# Reading the interface between a minibinder and ribonuclease VapC

A proline in a surface loop was the landmark of this site on VapC, a ribonuclease from Actinomycetota. Both helices of a 65-residue minibinder gathered around its ring, and the second also lay against the neighboring target helices. All structures and changes in binding described here were computed, not measured in the lab.

Target sequence: MIALDASVLIAHLNPGDPHHEAATAILLAGTPGQMLVHTITLAEVLVGGVRVGQGASMLHDLRSAGIVVAPHDDGEPLRLAELRASSELKLPDCCVLDVAIHYQASLATFDDALAVAARKRSVPVQT

Starting binder sequence: SPLSPEERARFRAAYAKAIVELMEIRRELRALEARGEEGSPRYRTLERRKGLVMIHIRWLENQLA

Predicted complex (target, then binder):
Amino acid sequence: MIALDASVLIAHLNPGDPHHEAATAILLAGTPGQMLVHTITLAEVLVGGVRVGQGASMLHDLRSAGIVVAPHDDGEPLRLAELRASSELKLPDCCVLDVAIHYQASLATFDDALAVAARKRSVPVQT
Amino acid sequence: SPLSPEERARFRAAYAKAIVELMEIRRELRALEARGEEGSPRYRTLERRKGLVMIHIRWLENQLA
């Protein structure tokens, strides 16, 4: 299982991103149905598509690629608050890190601060 | 934001390459469908690759518009 940060999805989209090839390789190597995203990460990626009427089509294509939304549960708000209070992370990054911790997944990210926070919590980081 | 000439050329090249890849994937999917192999591991792999290529294409179309 691997949790995906927005930086990985965005790098796959943009051929000018210095991580473009690495991001595509991570997504191709991932097991379908075991690549998890938080709802807010997915929303972040879809914004540009929504602005041009392609939001639903992009969502369909991400699902066809084997990317799935991590299920929410009643414990999530408190876990996010605890991560936010105990780190320098902004709340969107806390959401990504919580998916990795809660589902016992590794984390894919190109964000150094998120990678450091994950390693401090024994989350394996794929770059 | 308007693309620089260099960025526009890069995105056009990536778009052309992605369209060729999509055409190749679609051709192979159609061949597998003609053989009744929609449930095969190969078919599922190609559907997944198609999804990644499609979202990349849609992003590029938005940038080049």

That proline was target P15. Beside it lay a largely hydrophobic patch formed by target H12, L13, L27, L28, L62 and A65, bordered by the acidic D61. Every edit was made in the binder, and each design was compared with the template, meaning the best design up to that point.

## The hydrophobic patch

The first design carried I55L, at an isoleucine that rested against target H12, L13, M58, D61 and L62. Predicted affinity fell. The leucine kept only target D61 and L62, and binder R48 and L52 lost contact with target A65. Moving the side chain's branch point probably loosened the fit in this template, although leucine and isoleucine are the same size.

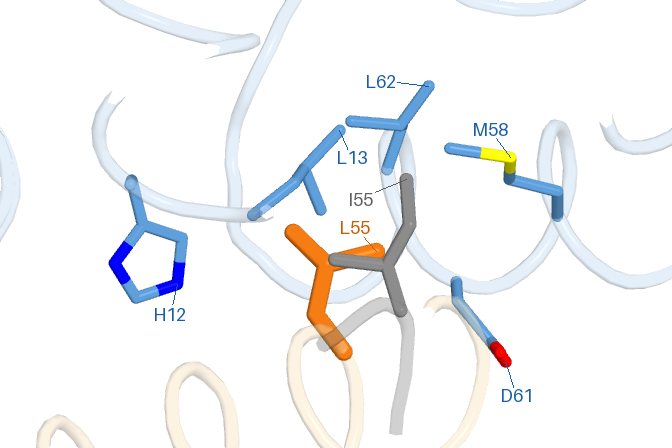
I55L is shown with the old side chain in gray, the new one in orange, and target H12, L13, M58, D61 and L62 in blue. Only one of the repeated predictions is pictured each time, with dashes for its possible hydrogen bonds; the discussion ignores those that don't recur across predictions.

L52Y replaced a leucine that nestled among target H12, L27, L28 and A65 and made a backbone hydrogen bond to H12. Predicted affinity fell sharply. The binder could no longer be placed reliably on the target, perhaps because the larger, hydroxyl-bearing ring did not fit the leucine's space.

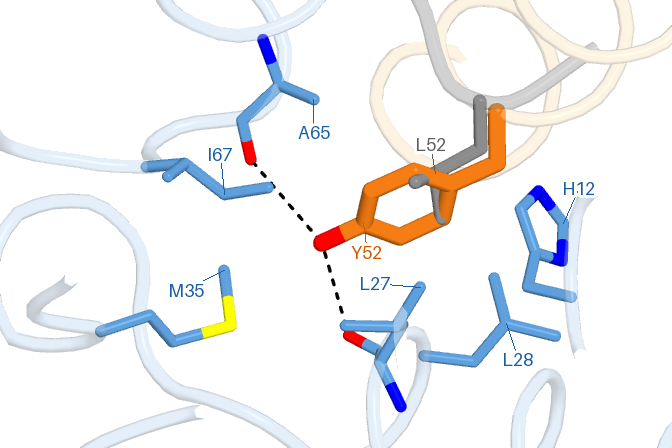
L52Y is shown among target H12, L27, L28, M35, A65 and I67.

E47D/L52Y/E61L combined that tyrosine with edits to binder E47, which grazed target S64, and binder E61, which grazed target Q54. The result was a large fall in predicted affinity, with no dependable binding arrangement. The tyrosine could have accounted for this alone, so little was learned about the other edits.

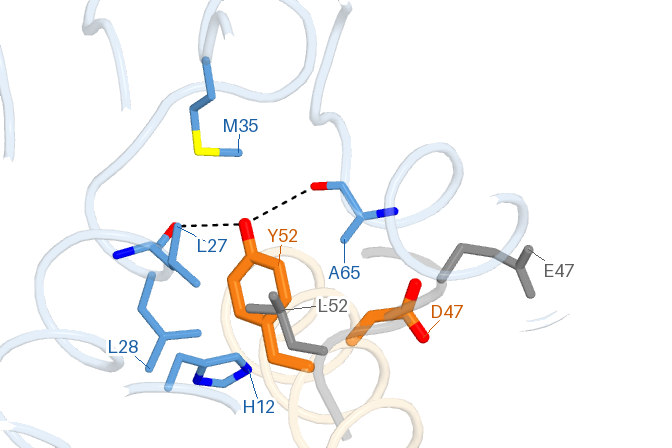
L52Y and E47D are shown with target H12, L27, L28, M35 and A65.

## The proline loop and the far side of the patch

W59F changed a tryptophan that lay across target L13, N14 and P15. Predicted affinity dropped steeply, and the binder's position became uncertain. Aromatic character alone seemed insufficient: the broad indole probably covered this stretch of the target in a way the smaller phenyl ring could not.

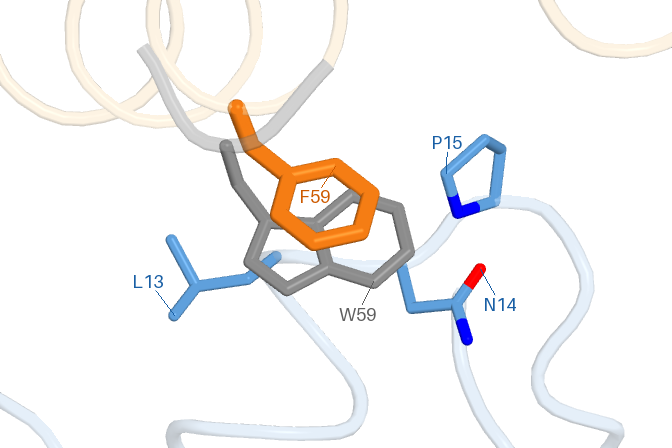
W59F is shown beside target L13, N14 and P15.

Across the site, R49M replaced an arginine that leaned on target L28. This lowered predicted affinity. Methionine still touched that leucine, but binder R48 lost its hydrogen bonds to the backbone of target L27 and A65. Binder R49 may therefore have helped to position its neighbor.

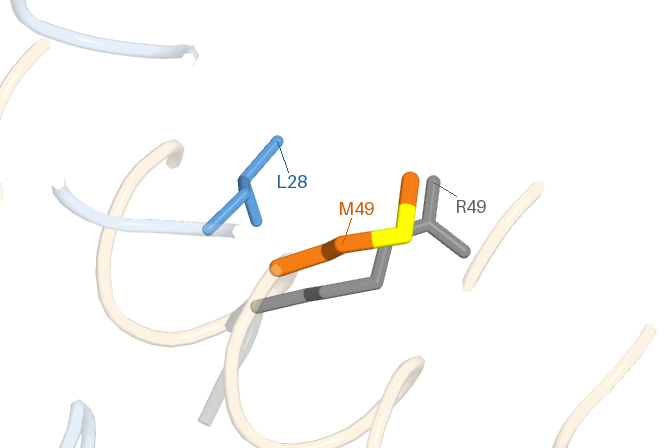
R49M is shown next to target L28.

On the binder's first helix, F11Q changed a phenylalanine that sat against target P15. A large fall in predicted affinity followed, leaving no trustworthy picture of the complex. Aromatic faces pair well with proline rings, and a flexible, polar glutamine was probably a poor substitute.

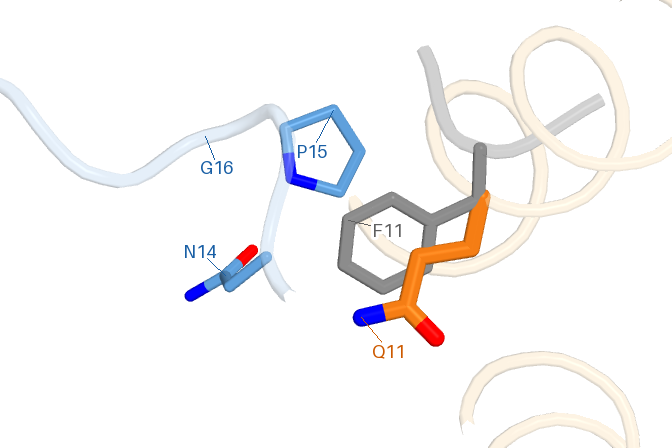
F11Q is shown with target N14, P15 and G16.

R48L/I55R/H56S altered several parts of the interface together. Binder R48 had hydrogen-bonded to the backbone of target L27, L28, G30 and A65 and touched P32. Binder I55 had occupied the hydrophobic patch, while binder H56 had bonded to the backbone of target L13 and touched P15. Predicted affinity fell greatly, and the binder had no clear placement. Lost hydrogen bonds and a charge pushed into the patch were both plausible causes, but could not be separated.

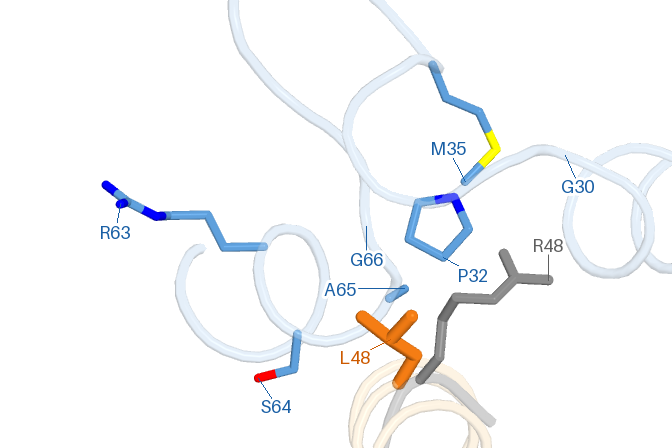
R48L is shown with the variant laid onto the earlier design's pose, near target G30, P32, M35, S64 and A65.

## The helix ends and the adjoining patch

E47V replaced the glutamate that lightly brushed target S64. Predicted affinity rose, and this design became the template. Valine made the same marginal contact, so the contacts did not explain the gain. Removing a negative charge near the target helix bearing D61 was one possible reason.

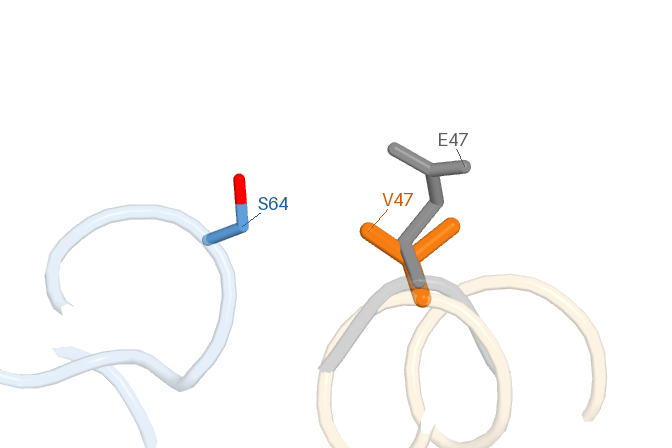
E47V is shown beside target S64.

With V47 in place, L52Y again replaced the leucine lying among target H12, L27, L28 and A65. Predicted affinity fell far below the template's, and the binding geometry was unresolved. The apparent mismatch between tyrosine and this pocket had persisted through the change at position 47.

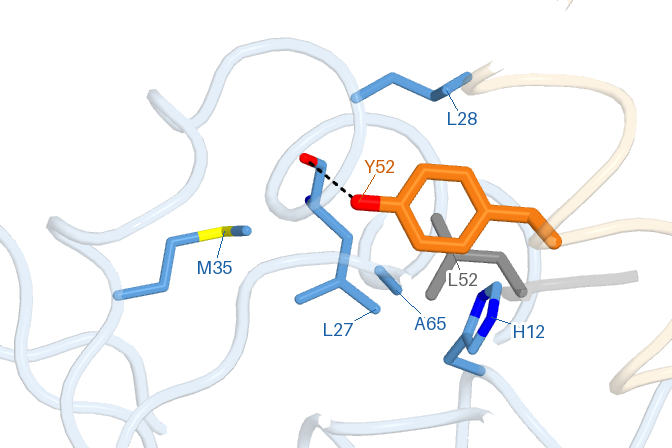
L52Y is shown against target H12, L27, L28, M35 and A65.

R48K exchanged one basic residue for another, where the arginine had bonded to the backbone of target L27, L28, G30 and A65. The edit raised predicted affinity and joined E47V in the template. Lysine kept the bonds to target L27, L28 and G30, gave up the one to A65, and lay against L28 as well as P32 and A65. Binder I55 meanwhile lost contact with target M58. The end of a helix exposes backbone carbonyls, and lysine's compact ammonium group may have suited those around target L28 particularly well.

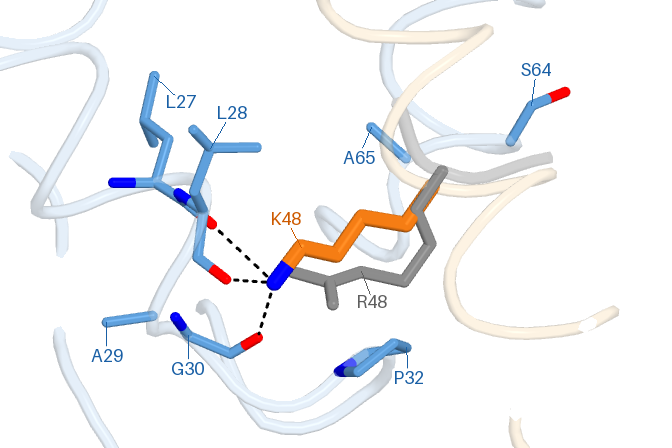
R48K is shown with target L27, L28, A29, G30, P32, S64 and A65.

V47A/K48T/N62D changed that lysine, the valine skimming target S64, and an asparagine touching target V52. Predicted affinity fell a long way. Alanine and aspartate kept their predecessors' contacts, whereas threonine reached only target A65 and made none of the lysine's hydrogen bonds. That loss was a likely contributor, though this design did not isolate it.

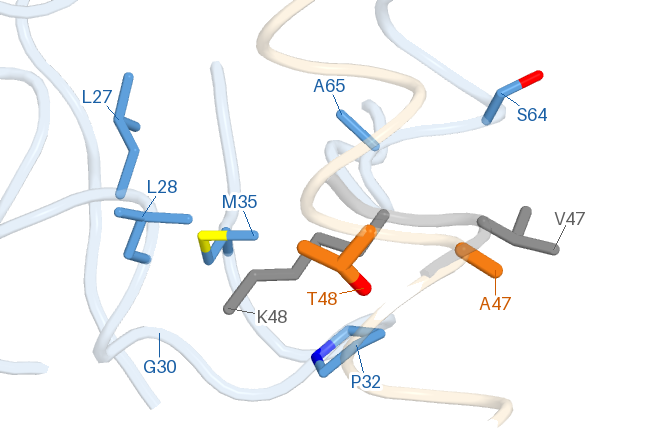
K48T and V47A are shown near target L27, L28, G30, P32, S64 and A65.

K48R/L52Y/I55W restored arginine at the backbone-binding position and put aromatic rings in place of binder L52, then against target L27, L28 and A65, and binder I55, against target H12, L13, D61 and L62. There was a steep fall in predicted affinity, and no reliable complex emerged. Arginine had been accommodated before, so crowding by one or both rings seemed the likelier main cause.

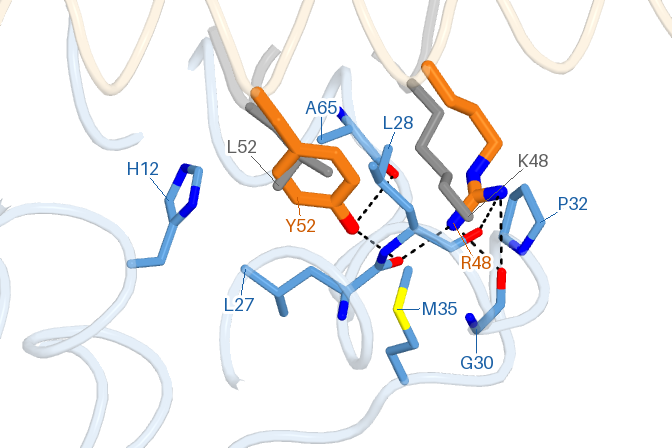
K48R and L52Y are shown with target H12, L27, L28, G30, P32 and A65.

## The loop side and the acidic border

H56M replaced the histidine that hydrogen-bonded to the backbone of target L13 and touched P15. Predicted affinity went down. Methionine still met the proline but could not donate the hydrogen bond, and binder F11 lost its own contact with the proline. Either loss might have weakened the hold on the loop in this template.

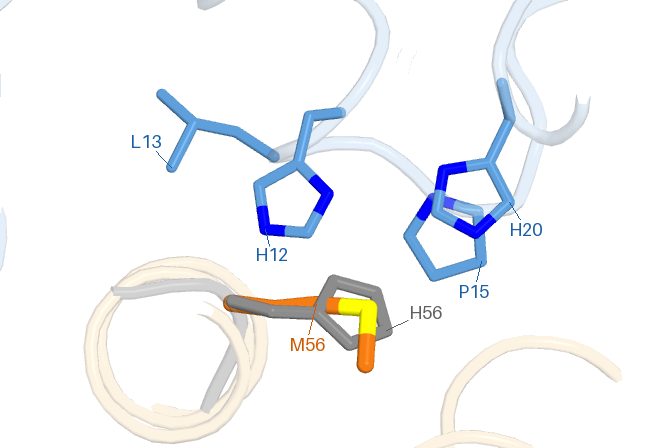
H56M is shown among target H12, L13, P15 and H20.

G51D added a side chain where glycine had only just reached target D61 and A65. Predicted affinity fell heavily. The aspartate touched target A65, which binder K48 and L52 no longer did, and K48 lost its bond to target L27. Binder N62 gained a contact with target Q54. Repulsion between the new carboxylate and target D61 may have shifted the helix.

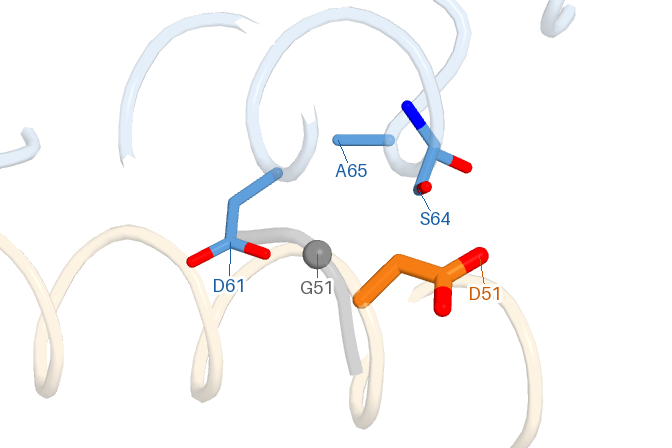
G51D is shown facing target D61, S64 and A65.

R10M/I55L/H56M changed an arginine that faintly touched target P15 and G16, along with the isoleucine in the hydrophobic patch and the histidine bonded to target L13. Predicted affinity rose, and all three edits entered the template. Binder M10 settled against target P15 and G16, binder L55 reached target H12, L13, M58, D61 and L62, and binder M56 touched the proline without the histidine's hydrogen bond.

I55L and H56M had each lowered predicted affinity when made alone in earlier templates. Extra coverage of the loop by M10 may have let them sit differently, but R10M was never tried alone, so the gain belonged to the combination.

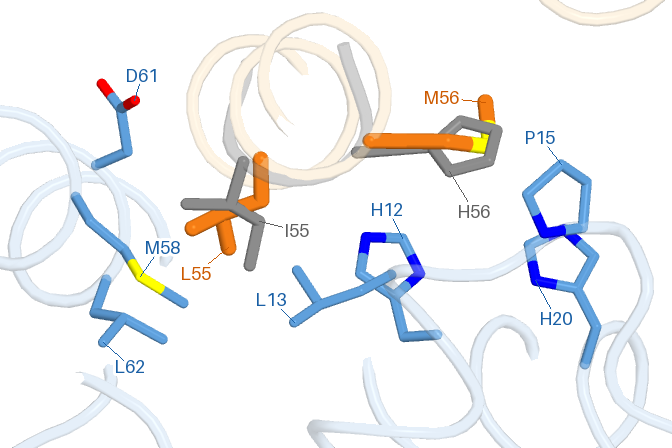
I55L and H56M are shown with target H12, L13, P15, H20, M58, D61 and L62.

## Around the rim of the site

K48I replaced the lysine that bonded to the backbone of target L27, L28 and G30 and lay against L28, P32 and A65. Predicted affinity declined. Isoleucine retained contact with target P32 and A65 but formed no hydrogen bonds, suggesting that nonpolar contact supplied only part of this position's value.

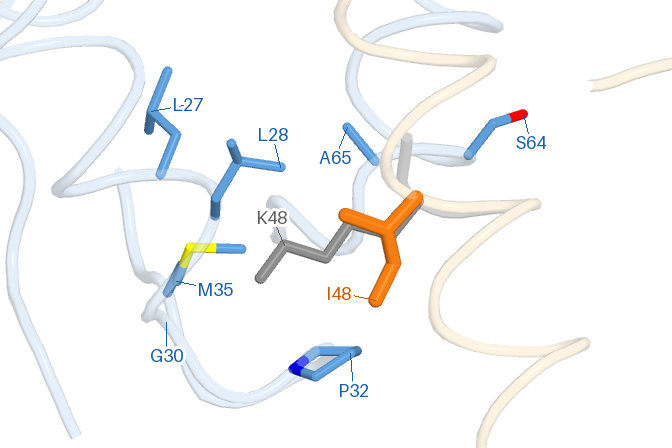
K48I is shown near target L27, L28, G30, P32 and A65.

F11T substituted threonine for the phenylalanine on target P15. The design's predicted affinity fell below the template's. Threonine made no lasting contact with the target, and binder M10 came away from target P15 and G16. The aromatic ring probably both covered the proline and supported the adjacent methionine.

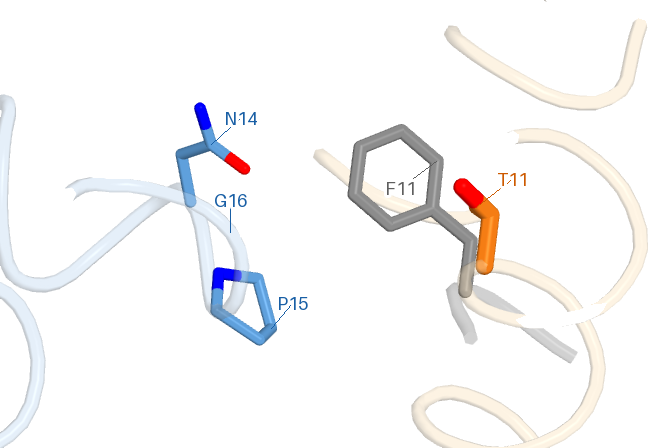
F11T is shown beside target N14, P15 and G16.

G51H changed the glycine that sat at the edge of contact with target D61, S64 and A65. Predicted affinity was essentially unchanged, and the template kept its glycine. Histidine lay against those residues and hydrogen-bonded to target D61, while binder R49 regained target L28. In exchange, binder M10, V47 and K48 lost contact with target P15, S64 and P32, respectively, so gains and losses may have cancelled. The tolerance of histidine suggested that aspartate's problem here had been charge more than size.

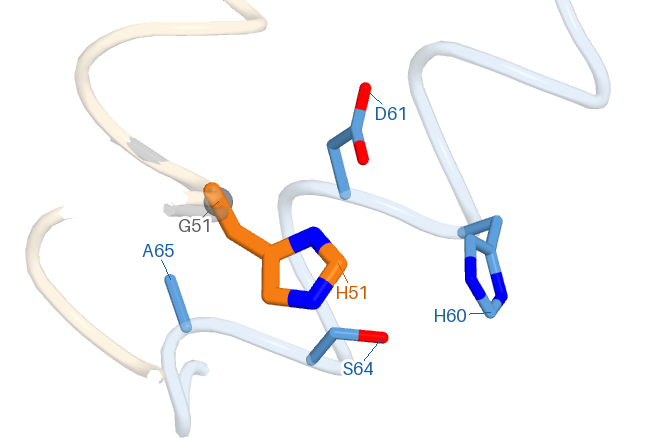
G51H is shown with target H60, D61, S64 and A65.

## The interface as a whole

The best design was R10M/E47V/R48K/I55L/H56M, whose predicted affinity was far above that of the starting binder and whose interface was modelled with confidence.

Final binder sequence: SPLSPEERAMFRAAYAKAIVELMEIRRELRALEARGEEGSPRYRTLVKRKGLVMLMIRWLENQLA

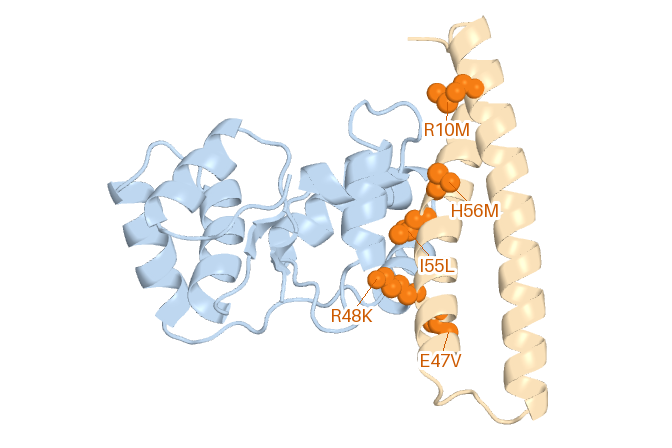
The whole final complex is shown with the target in pale blue, the binder in pale orange, and side chains that differ from the start as orange spheres.

The predictions favored a broad nonpolar cover for target P15, built on binder F11 and W59 and joined by M10, A14, M56 and L60. In the hydrophobic patch they favored aliphatic side chains: leucine at binder position 52, and isoleucine or leucine at 55. Binder L55 and M56 were favored only as a set with M10. At binder position 48 they favored a long, positively charged donor, lysine ahead of arginine, that could reach the backbone of target L27, L28 and G30, flanked by binder V47 and R49. A salt bridge from binder R58 to target D61 and a hydrogen bond from binder N62 to target Q54 lined the polar edge, although neither was tested in isolation.

The predictions argued against shrinking the binder's aromatic residues at 11 and 59, placing tyrosine at 52, putting a short or nonpolar side chain at 48, or setting an acid at 51 opposite target D61. Arginine and tryptophan at 55 were also suspect, though they appeared only alongside other edits. Overall, the favored binder covered the proline, filled the patch without crowding it, and offered a positive charge to the target's exposed helix end.